# Swaps in a minibinder against a bacterial cyclic nucleotide-binding domain

The binder covered a broad, mostly helical surface of its target, a bacterial cyclic nucleotide-binding domain-containing protein. Nonpolar side chains mingled there with charged ones, bordered by strands and acidic loops. The binder was a 68-residue miniprotein of two helices. All structures and changes in binding reported here were predicted, not measured.

Target: MSMTPAAFREQFPGIAGHCDPGGLEDLLAAMETRNVHAGDAVTTDGEYCDSLFLVIDGKLVSQITSEKETIRLGVHKKGDCFGEVNILDPGPSTSSVIATGDCALLVLTHDAFHKLDRLHPQMTGNILRMLSSTMIERCRVADKLLFSKYAYIEGIKDNDSRKHHGLIDWGRDLLQKLHGHKKIQL

Starting binder: DKKEELEEILEHLIEIAEKLEEKEQILFKIKEESEDDDNSLIIKLIKKIQKYLKLVEKLFERIEKMME

Predicted complex (target, then binder):
């Protein structure tokens, strides 16, 4: 059973905004519904993933697990998405996402995204903007969790050889070149 | 205007990349000084940061192209 365009627009207004004619209908046709039950893992840390998941019903938890502990990264509920890391870069998932009850998801694969990108660039543009905002917010939440767990390691931050100083400098140089591009004025 | 929104997104992507690289360095130091059994969680966090840094690059390129 597929979701109607009107119901989708209500739940995902950022994606379903202004787009090419037929873009929303083609997006909905390109996604598959996946139903899962409590305890089912939709993604598993380290296992292959190529998909973005849109939560249309239910709740899931995102976590990373080691032999000694589990770190809860967040909760996904109706109107949320996950899989942002893998939709543009298929490969091992970086977290496990586990349903806490019955859930319904829409699944958009990397290949389906690419096909839509050729036919409906405004629709995929809406998705890219949503992915960017989602990633930004999740990085800020993960940053808080990391600080609370490891903030007291001062000697490592101040006095140790920073083996990745060149990497940070390289990354800043790269990003500054992108900032200096005529199209982006800061 | 959409251009202003896209520029703001690009600025935030750069800010996040800088913070992620700082956190990657901290995690590498913790891994280097840690005994063996904590390494699996730290390695997973490092890998997650590295995937996000790659995503930042891809998003930056695609968002910049959308502004053309």
């Amino acid at each position: 059973m597929s979701m109607t365009p009107a119901a989708f627009r209500e739940q995902f207004p950022g994606i379903a905004g202004h787009c090419d004619p037929g873009g929303l209908e083609d997006l909905l046709a390109a996604m598959e519904t996946r139903n899962v039950h409590a305890g089912d893992a939709v993604t598993t840390d380290g296992e292959y993933c190529d998909s973005l998941f849109l939560v249309i019903d239910g709740k899931l938890v995102s976590q990373i697990t080691s032999e000694k502990e589990t770190i809860r990264l967040g909760v996904h509920k109706k109107g949320d998405c996950f899989g942002e890391v893998n939709i543009l870069d298929p490969g091992p998932s970086t977290s496990s996402v586990i349903a806490t009850g019955d859930c319904a998801l829409l699944v958009l694969t990397h290949d389906a995204f690419h096909k839509l990108d050729r036919l409906h660039p405004q629709m995929t543009g809406n998705i890219l903007r949503m992915l960017s905002s989602t990633m930004i917010e999740r990085c800020r939440v993960a940053d808080k969790l990391l600080f609370s767990k490891y903030a007291y390691i001062e000697g490592i931050k101040d006095n140790d050889s920073r083996k990745h100083h060149g990497l940070i400098d390289w990354g800043r140089d790269l990003l500054q070149k992108l900032h200096g591009h005529k199209k982006i004025q800061l | 205007d959409k251009k202003e929104e896209l520029e703001e997104i690009l600025e935030h992507l750069i800010e996040i990349a800088e913070k992620l690289e700082e956190k990657e360095q901290i995690l590498f130091k913790i891994k280097e000084e840690s005994e063996d059994d904590d390494n699996s969680l730290i390695i997973k966090l490092i890998k997650k940061i590295q995937k996000y840094l790659k995503l930042v690059e891809k998003l930056f390129e695609r968002i910049e192209k959308m502004m053309e």

Each round was built on the current lead and compared with it. Swapped residues belong to the binder, and the partners they touch belong to the target.

## Round 1: E21Y, L59V, E64V

Glu21 in helix 1 grazed Leu167. In helix 2, Leu59 lay against Leu88 and Ser132, and Glu64 brushed Leu178 and Ile184. In a word, the predicted effect was neutral, and the starting design remained the current lead.

The binder shifted, Val59 met Leu128 instead, and Tyr21 and Val64 found no lasting partner. One nonpolar contact may have substituted for another.

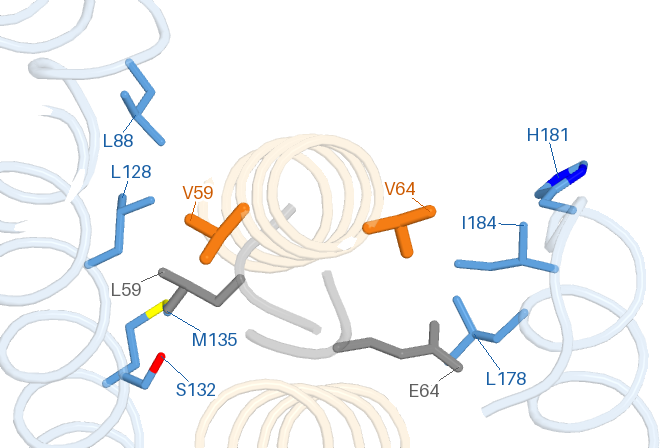
L59V and E64V near target Leu88, Leu128 and Leu178, with old side chains gray, new ones orange and target residues blue. Here and below, any dashes link polar atoms that lie close in one sampled model; a bond that most other predictions lack is treated as absent in the text.

## Round 2: K48R

Lys48 in helix 2 rested against Thr94 and hydrogen-bonded to it. As far as predicted binding went, K48R was beneficial, and it was carried forward.

Arginine kept both interactions, while binder Glu18 gained a distant salt bridge to Arg172. The broad guanidinium group may suit this polar site, though the local contacts did not explain the gain.

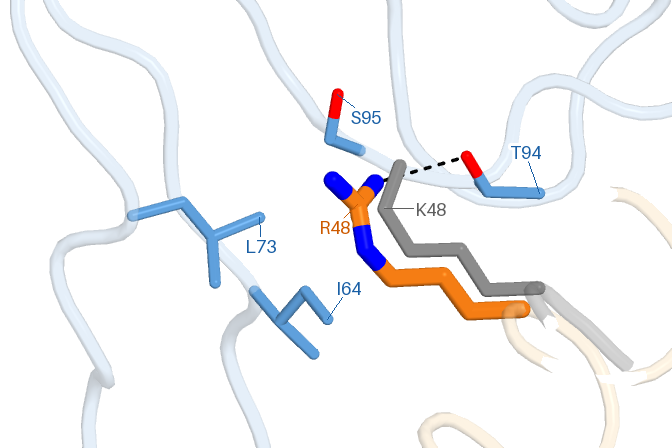
K48R beside target Ile64, Leu73 and Thr94.

## Round 3: L41Y

Leu41 in helix 2 nestled against Glu69, Ile71 and Lys149. The predicted call on L41Y was reduced binding, so it was dropped.

Tyrosine traded Lys149 for Tyr150, adding a hydrogen bond, but binder Ile16 lost Cys139 and binder Lys23 lost Leu146. The bulkier ring may have disturbed the seating of helix 1.

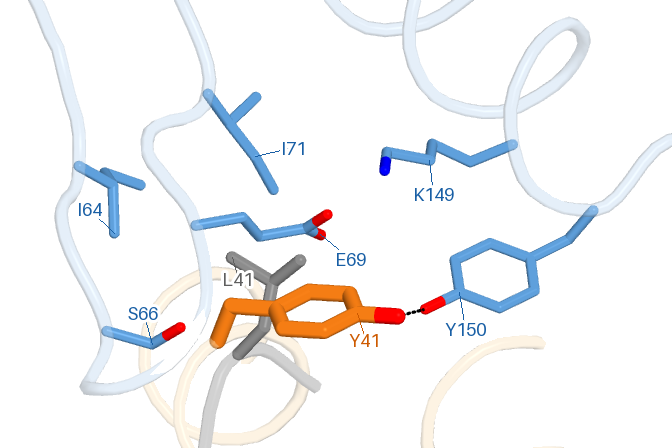
L41Y among target Glu69, Ile71, Lys149 and Tyr150.

## Round 4: V56S

Val56 in helix 2 touched Met135 and Leu167. Next to the current lead, the V56S variant was predicted to bind worse and was set aside.

Serine only skimmed Met135, and the binder moved. A small hydroxyl was probably a poor filler between two greasy side chains.

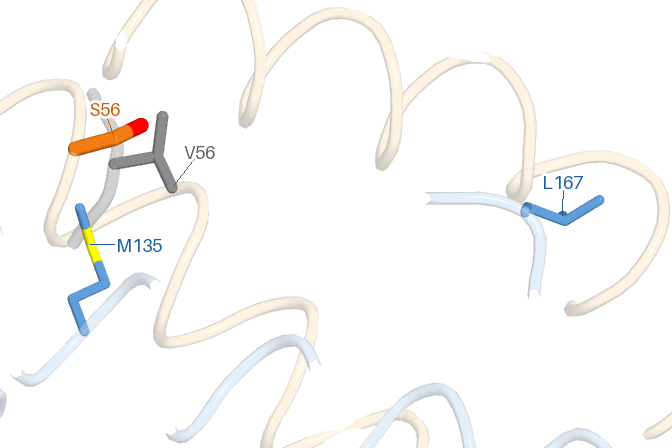
V56S with target Met135 and Leu167.

## Round 5: L13V, K51Y, E64Q

Leu13 in helix 1 grazed Met135, and Glu64 grazed Leu174. Lys51 in helix 2 touched Thr94 and held Asp89 through a salt bridge and a backbone hydrogen bond. Introducing these swaps gave much looser predicted binding, and none was kept.

The binder shifted, Val13 brushed Ser132, and Gln64 hydrogen-bonded to Trp170. Tyr51 lay against Val85, Pro92 and Thr94 but abandoned Asp89. Losing that charge pair was a plausible cause, though it was not isolated.

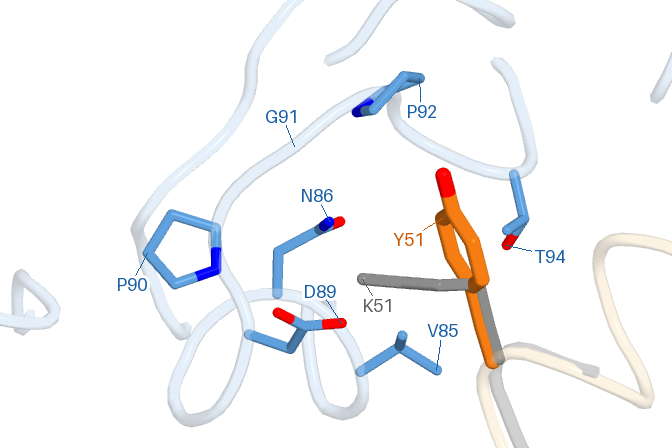
K51Y near target Val85, Asp89, Pro92 and Thr94.

## Round 6: E7K

Glu7 in helix 1 made only glancing contact with Lys182. With E7K, predicted affinity fell, and the glutamate stayed.

Lys7 had no consistent partner. Reversing the charge near a target lysine may have turned weak attraction into repulsion.

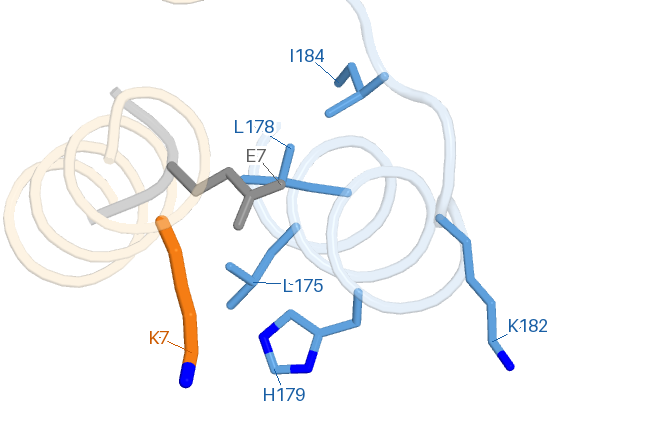
E7K near target Leu175, His179 and Lys182.

## Round 7: R48N, K51R, L59W

Arg48 hydrogen-bonded to Thr94, Lys51 paired with Asp89, and Leu59 touched Leu88 and Ser132. Summed up in a word, the prediction was worse, and the set was discarded.

Asn48 bonded to the Thr94 backbone, Arg51 kept Asp89 and added Pro92, and Trp59 also reached Leu128 and Leu131. Binder Tyr52, however, lost Cys139. Crowding by tryptophan or the shorter reach of asparagine could have been responsible.

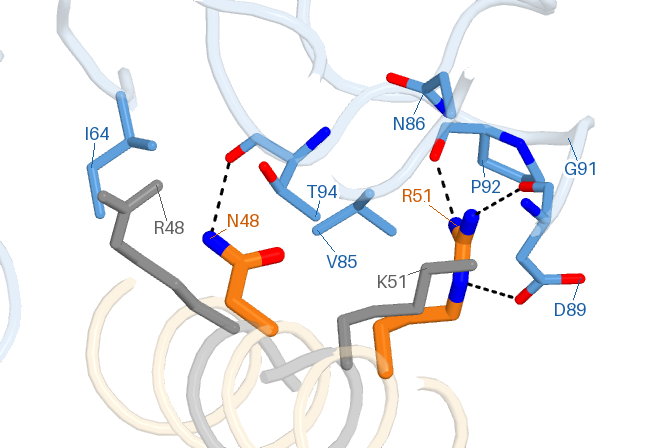
K51R and R48N near target Asp89, Pro92 and Thr94.

## Round 8: E11W, E18N, R48N

In helix 1, Glu11 brushed Leu186, while Glu18 touched Ile168 and formed a salt bridge with Arg172. Arg48 held Thr94. For predicted binding, the combination was strongly detrimental, and the current lead stood.

Trp11 and Asn18 engaged nothing reliably, Asn48 again bonded to the Thr94 backbone, and binder Lys51 let go of Asp89. The broken salt bridges at separate sites probably contributed.

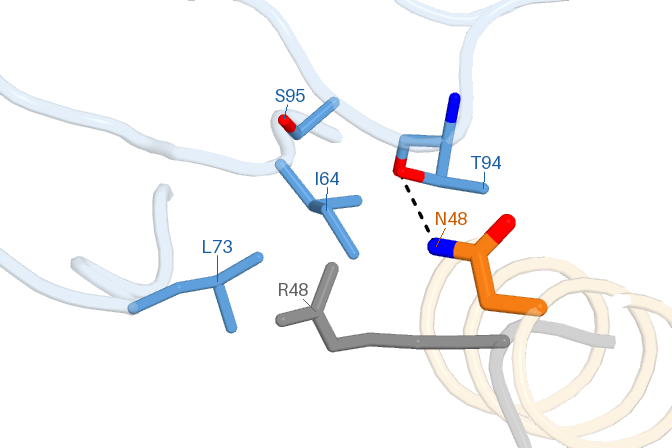
R48N beside target Ile64, Leu73 and Thr94.

## Round 9: I26V, L55D, E61M

Ile26 in helix 1 had no regular partner. In helix 2, Leu55 sat among Glu84, Val85, Leu88 and Met135, and Glu61 grazed Trp170. The predicted verdict was reduced binding, so nothing was adopted.

Val26 remained free and Met61 settled against Trp170. Asp55 put a carboxylate among Val85, Leu88 and Met135, near acidic Glu84 and Asp89, making it the likeliest culprit.

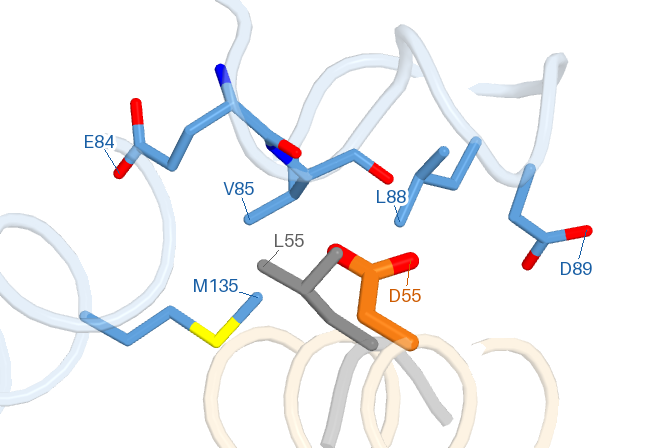
L55D among target Glu84, Val85, Leu88, Asp89 and Met135.

## Round 10: K58I, L59M, K65R

In helix 2, Lys58 lay along Leu88 and Asp89, Leu59 touched Leu88 and Ser132, and Lys65 had no stable partner. This variant was predicted to bind better than the current lead, and replaced it.

Ile58 kept the same neighbors, Met59 reached Leu128, and Arg65 stayed free. The start of helix 1 gained contacts with Leu178 and Leu186. Better nonpolar packing around Leu88 and Leu128 may have helped, but no single swap could be credited.

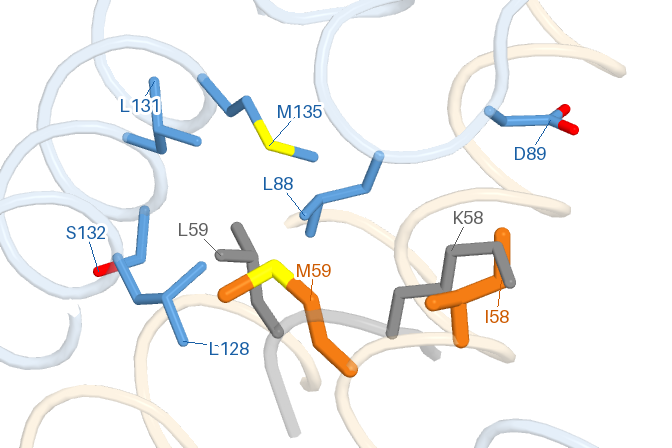
L59M and K58I near target Leu88, Asp89 and Leu128.

## Round 11: E7Y, L27R, L55I

Glu7 now touched Leu175 and hydrogen-bonded to His179. Leu27 in helix 1 grazed Leu146, and Leu55 met Leu88 and Met135. Making these swaps loosened predicted binding greatly, and they were rejected.

The binder adopted a different placement. Ile55 remained engaged, adding Val85 and Asp89, but Tyr7 and Arg27 had no firm partners. Helix 1 may have lost its footholds.

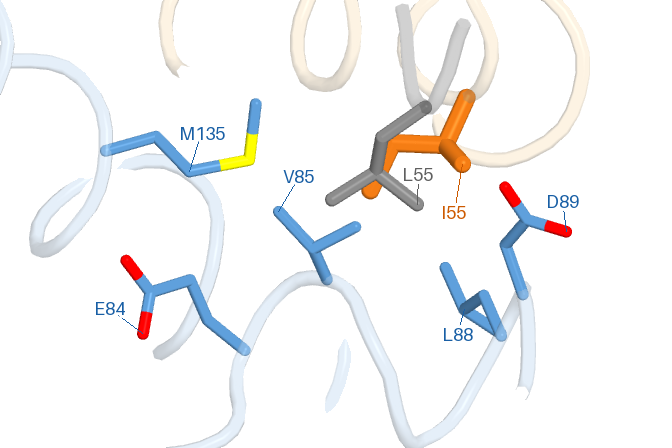
L55I near target Val85, Leu88, Asp89 and Met135.

## Round 12: L53F

Leu53 in helix 2 leaned on Leu167. With L53F, the computed affinity fell, so leucine was retained.

Phenylalanine met His164 instead. The rigid ring probably fitted less well against Leu167 than the smaller aliphatic chain had.

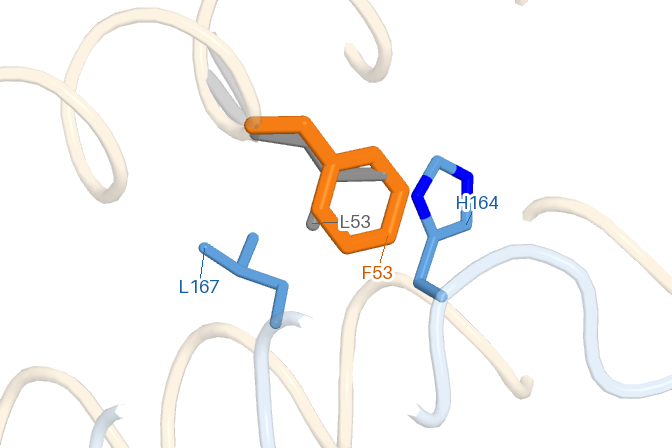
L53F with target His164 and Leu167.

## Round 13: K3H, K44F, R62E

Lys3 in helix 1 touched Leu178, His179 and Ile184 and bonded to the His181 backbone. In helix 2, Lys44 touched Ile64, paired with Asp45 and bonded to the Thr65 backbone, while Arg62 touched Leu128 and paired with Asp117. The one-word prediction was worse, and the current lead was unchanged.

His3 rested on Leu178 and His181, and Phe44 on Ile64, Leu73 and Thr94. Glu62 faced Asp117 with the same charge. Lost salt bridges and new repulsion probably outweighed the added packing.

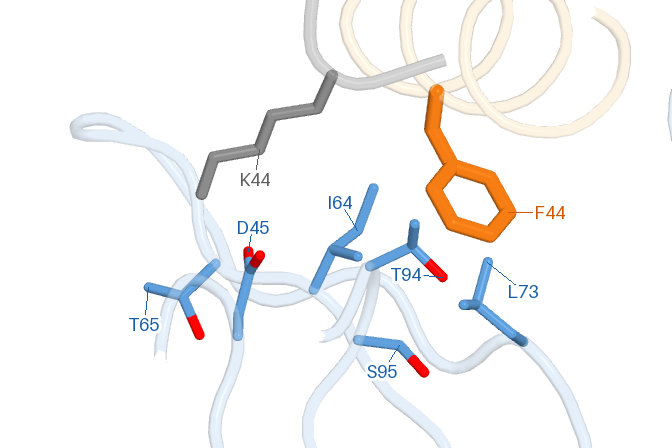
K44F near target Asp45, Ile64, Thr65, Leu73 and Thr94.

## Round 14: K19R

Lys19 in helix 1 formed a salt bridge with Asp143. In terms of predicted binding, K19R was beneficial, and it joined the current lead.

Arginine preserved the bridge, and binder Lys23 gained contact with Ala142. Guanidinium may have paired better with the carboxylate, enough to offset its closeness to positively charged Arg140.

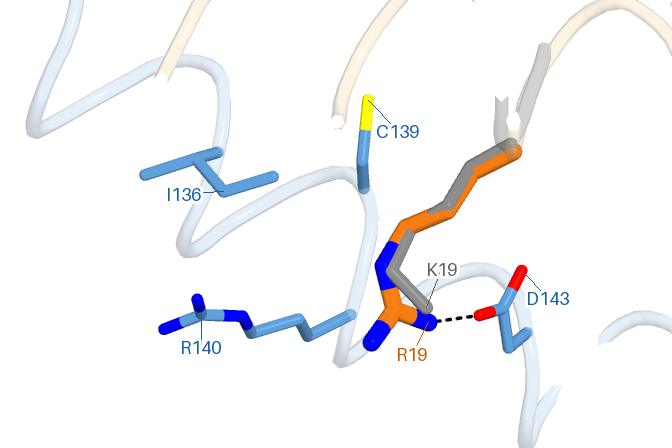
K19R near target Arg140 and Asp143.

## Round 15: K23L, K51R, L53F

Lys23 in helix 1 lay along Ala142 and Leu146 and paired with Asp143. Lys51 held Asp89, and Leu53 touched Leu167. The computed call was reduced binding, and the swaps were left behind.

Leu23 kept its neighbors but lost the salt bridge, Arg51 added a bond to the Pro92 backbone, and Phe53 again turned to His164. L53F had been unfavorable alone and might account for the decline.

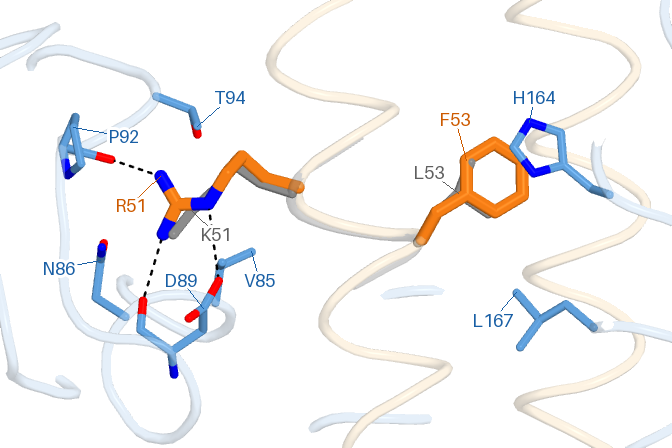
K51R and L53F with target Asp89, Pro92, His164 and Leu167.

## Round 16: E5L, K29Q, E61K

In helix 1, Glu5 rested against Arg129 and Lys29 had no persistent partner. Glu61 lay against Trp170. Beside the current lead, this variant was predicted to bind better, and all its swaps were kept.

Leu5 touched Gly125 as well as Arg129, Gln29 stayed free, and Lys61 remained on Trp170. Leucine may have covered the target helix better, and lysine can interact favorably with an aromatic ring, but their contributions were not separated.

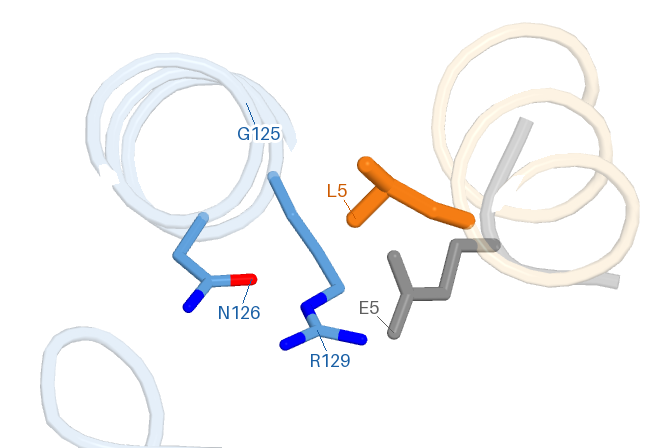
E5L near target Gly125, Asn126 and Arg129.

## Round 17: K3I, I26V, D38Q

Lys3 touched Leu178, Ile26 touched Leu146, and Asp38, in the loop between the helices, touched Lys68. Introducing these swaps left predicted binding about steady, so the current lead stayed.

Ile3 added Lys182, Val26 moved to Tyr152, and Gln38 lost its partner. These peripheral gains and losses may have balanced.

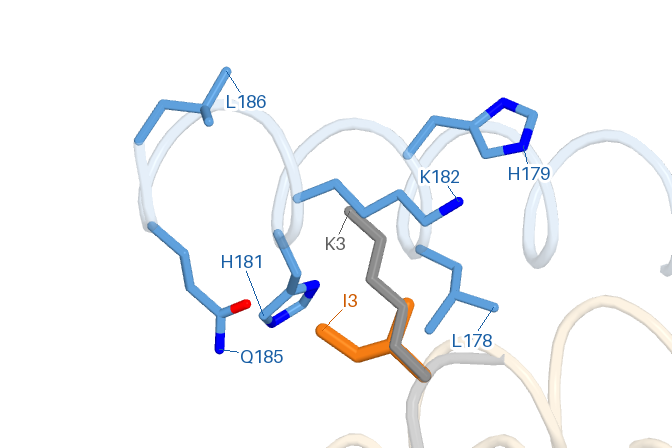
K3I near target Leu178 and Lys182.

## The final design

The best design came from round 16 and carried E5L, K19R, K29Q, K48R, K58I, L59M, E61K and K65R. It was predicted to bind far better than the start, with a confidently modelled interface.

Final binder: DKKELLEEILEHLIEIAERLEEKEQILFQIKEESEDDDNSLIIKLIKRIQKYLKLVEIMFKRIERMME

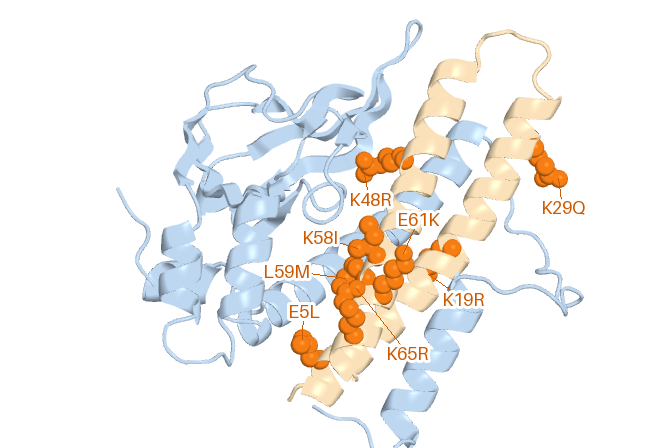
The whole final complex, with the target pale blue, the binder pale orange and side chains that differ from the start as orange spheres.

## What this target wants from a binder

The predictions favored a nonpolar core on binder helix 2: Leu53 and Val56 against Leu167, Leu55 against Leu88 and Met135, and Ile58 and Met59 around Leu88. Binder Tyr52 and Phe60, never swapped, also carried much of the modelled interface, as did Ile9, His12 and Ile16 in helix 1.

Around that core, they favored complementary charges. Binder Arg19 and Lys23 faced target Asp143, Lys44 faced Asp45, Lys51 faced Asp89, and Arg62 faced Asp117. Binder Glu18 paired with Arg172, Glu7 bonded to His179, and Arg48 bonded to Thr94. The clearest evidence came from single swaps, which favored arginine over lysine at binder positions 19 and 48.

The predictions argued against aromatic rings at binder positions 41 and 53, serine at 56 and lysine at 7. Less directly, the combined swaps warned against burying an acid at 55 or giving up salt bridges for extra packing.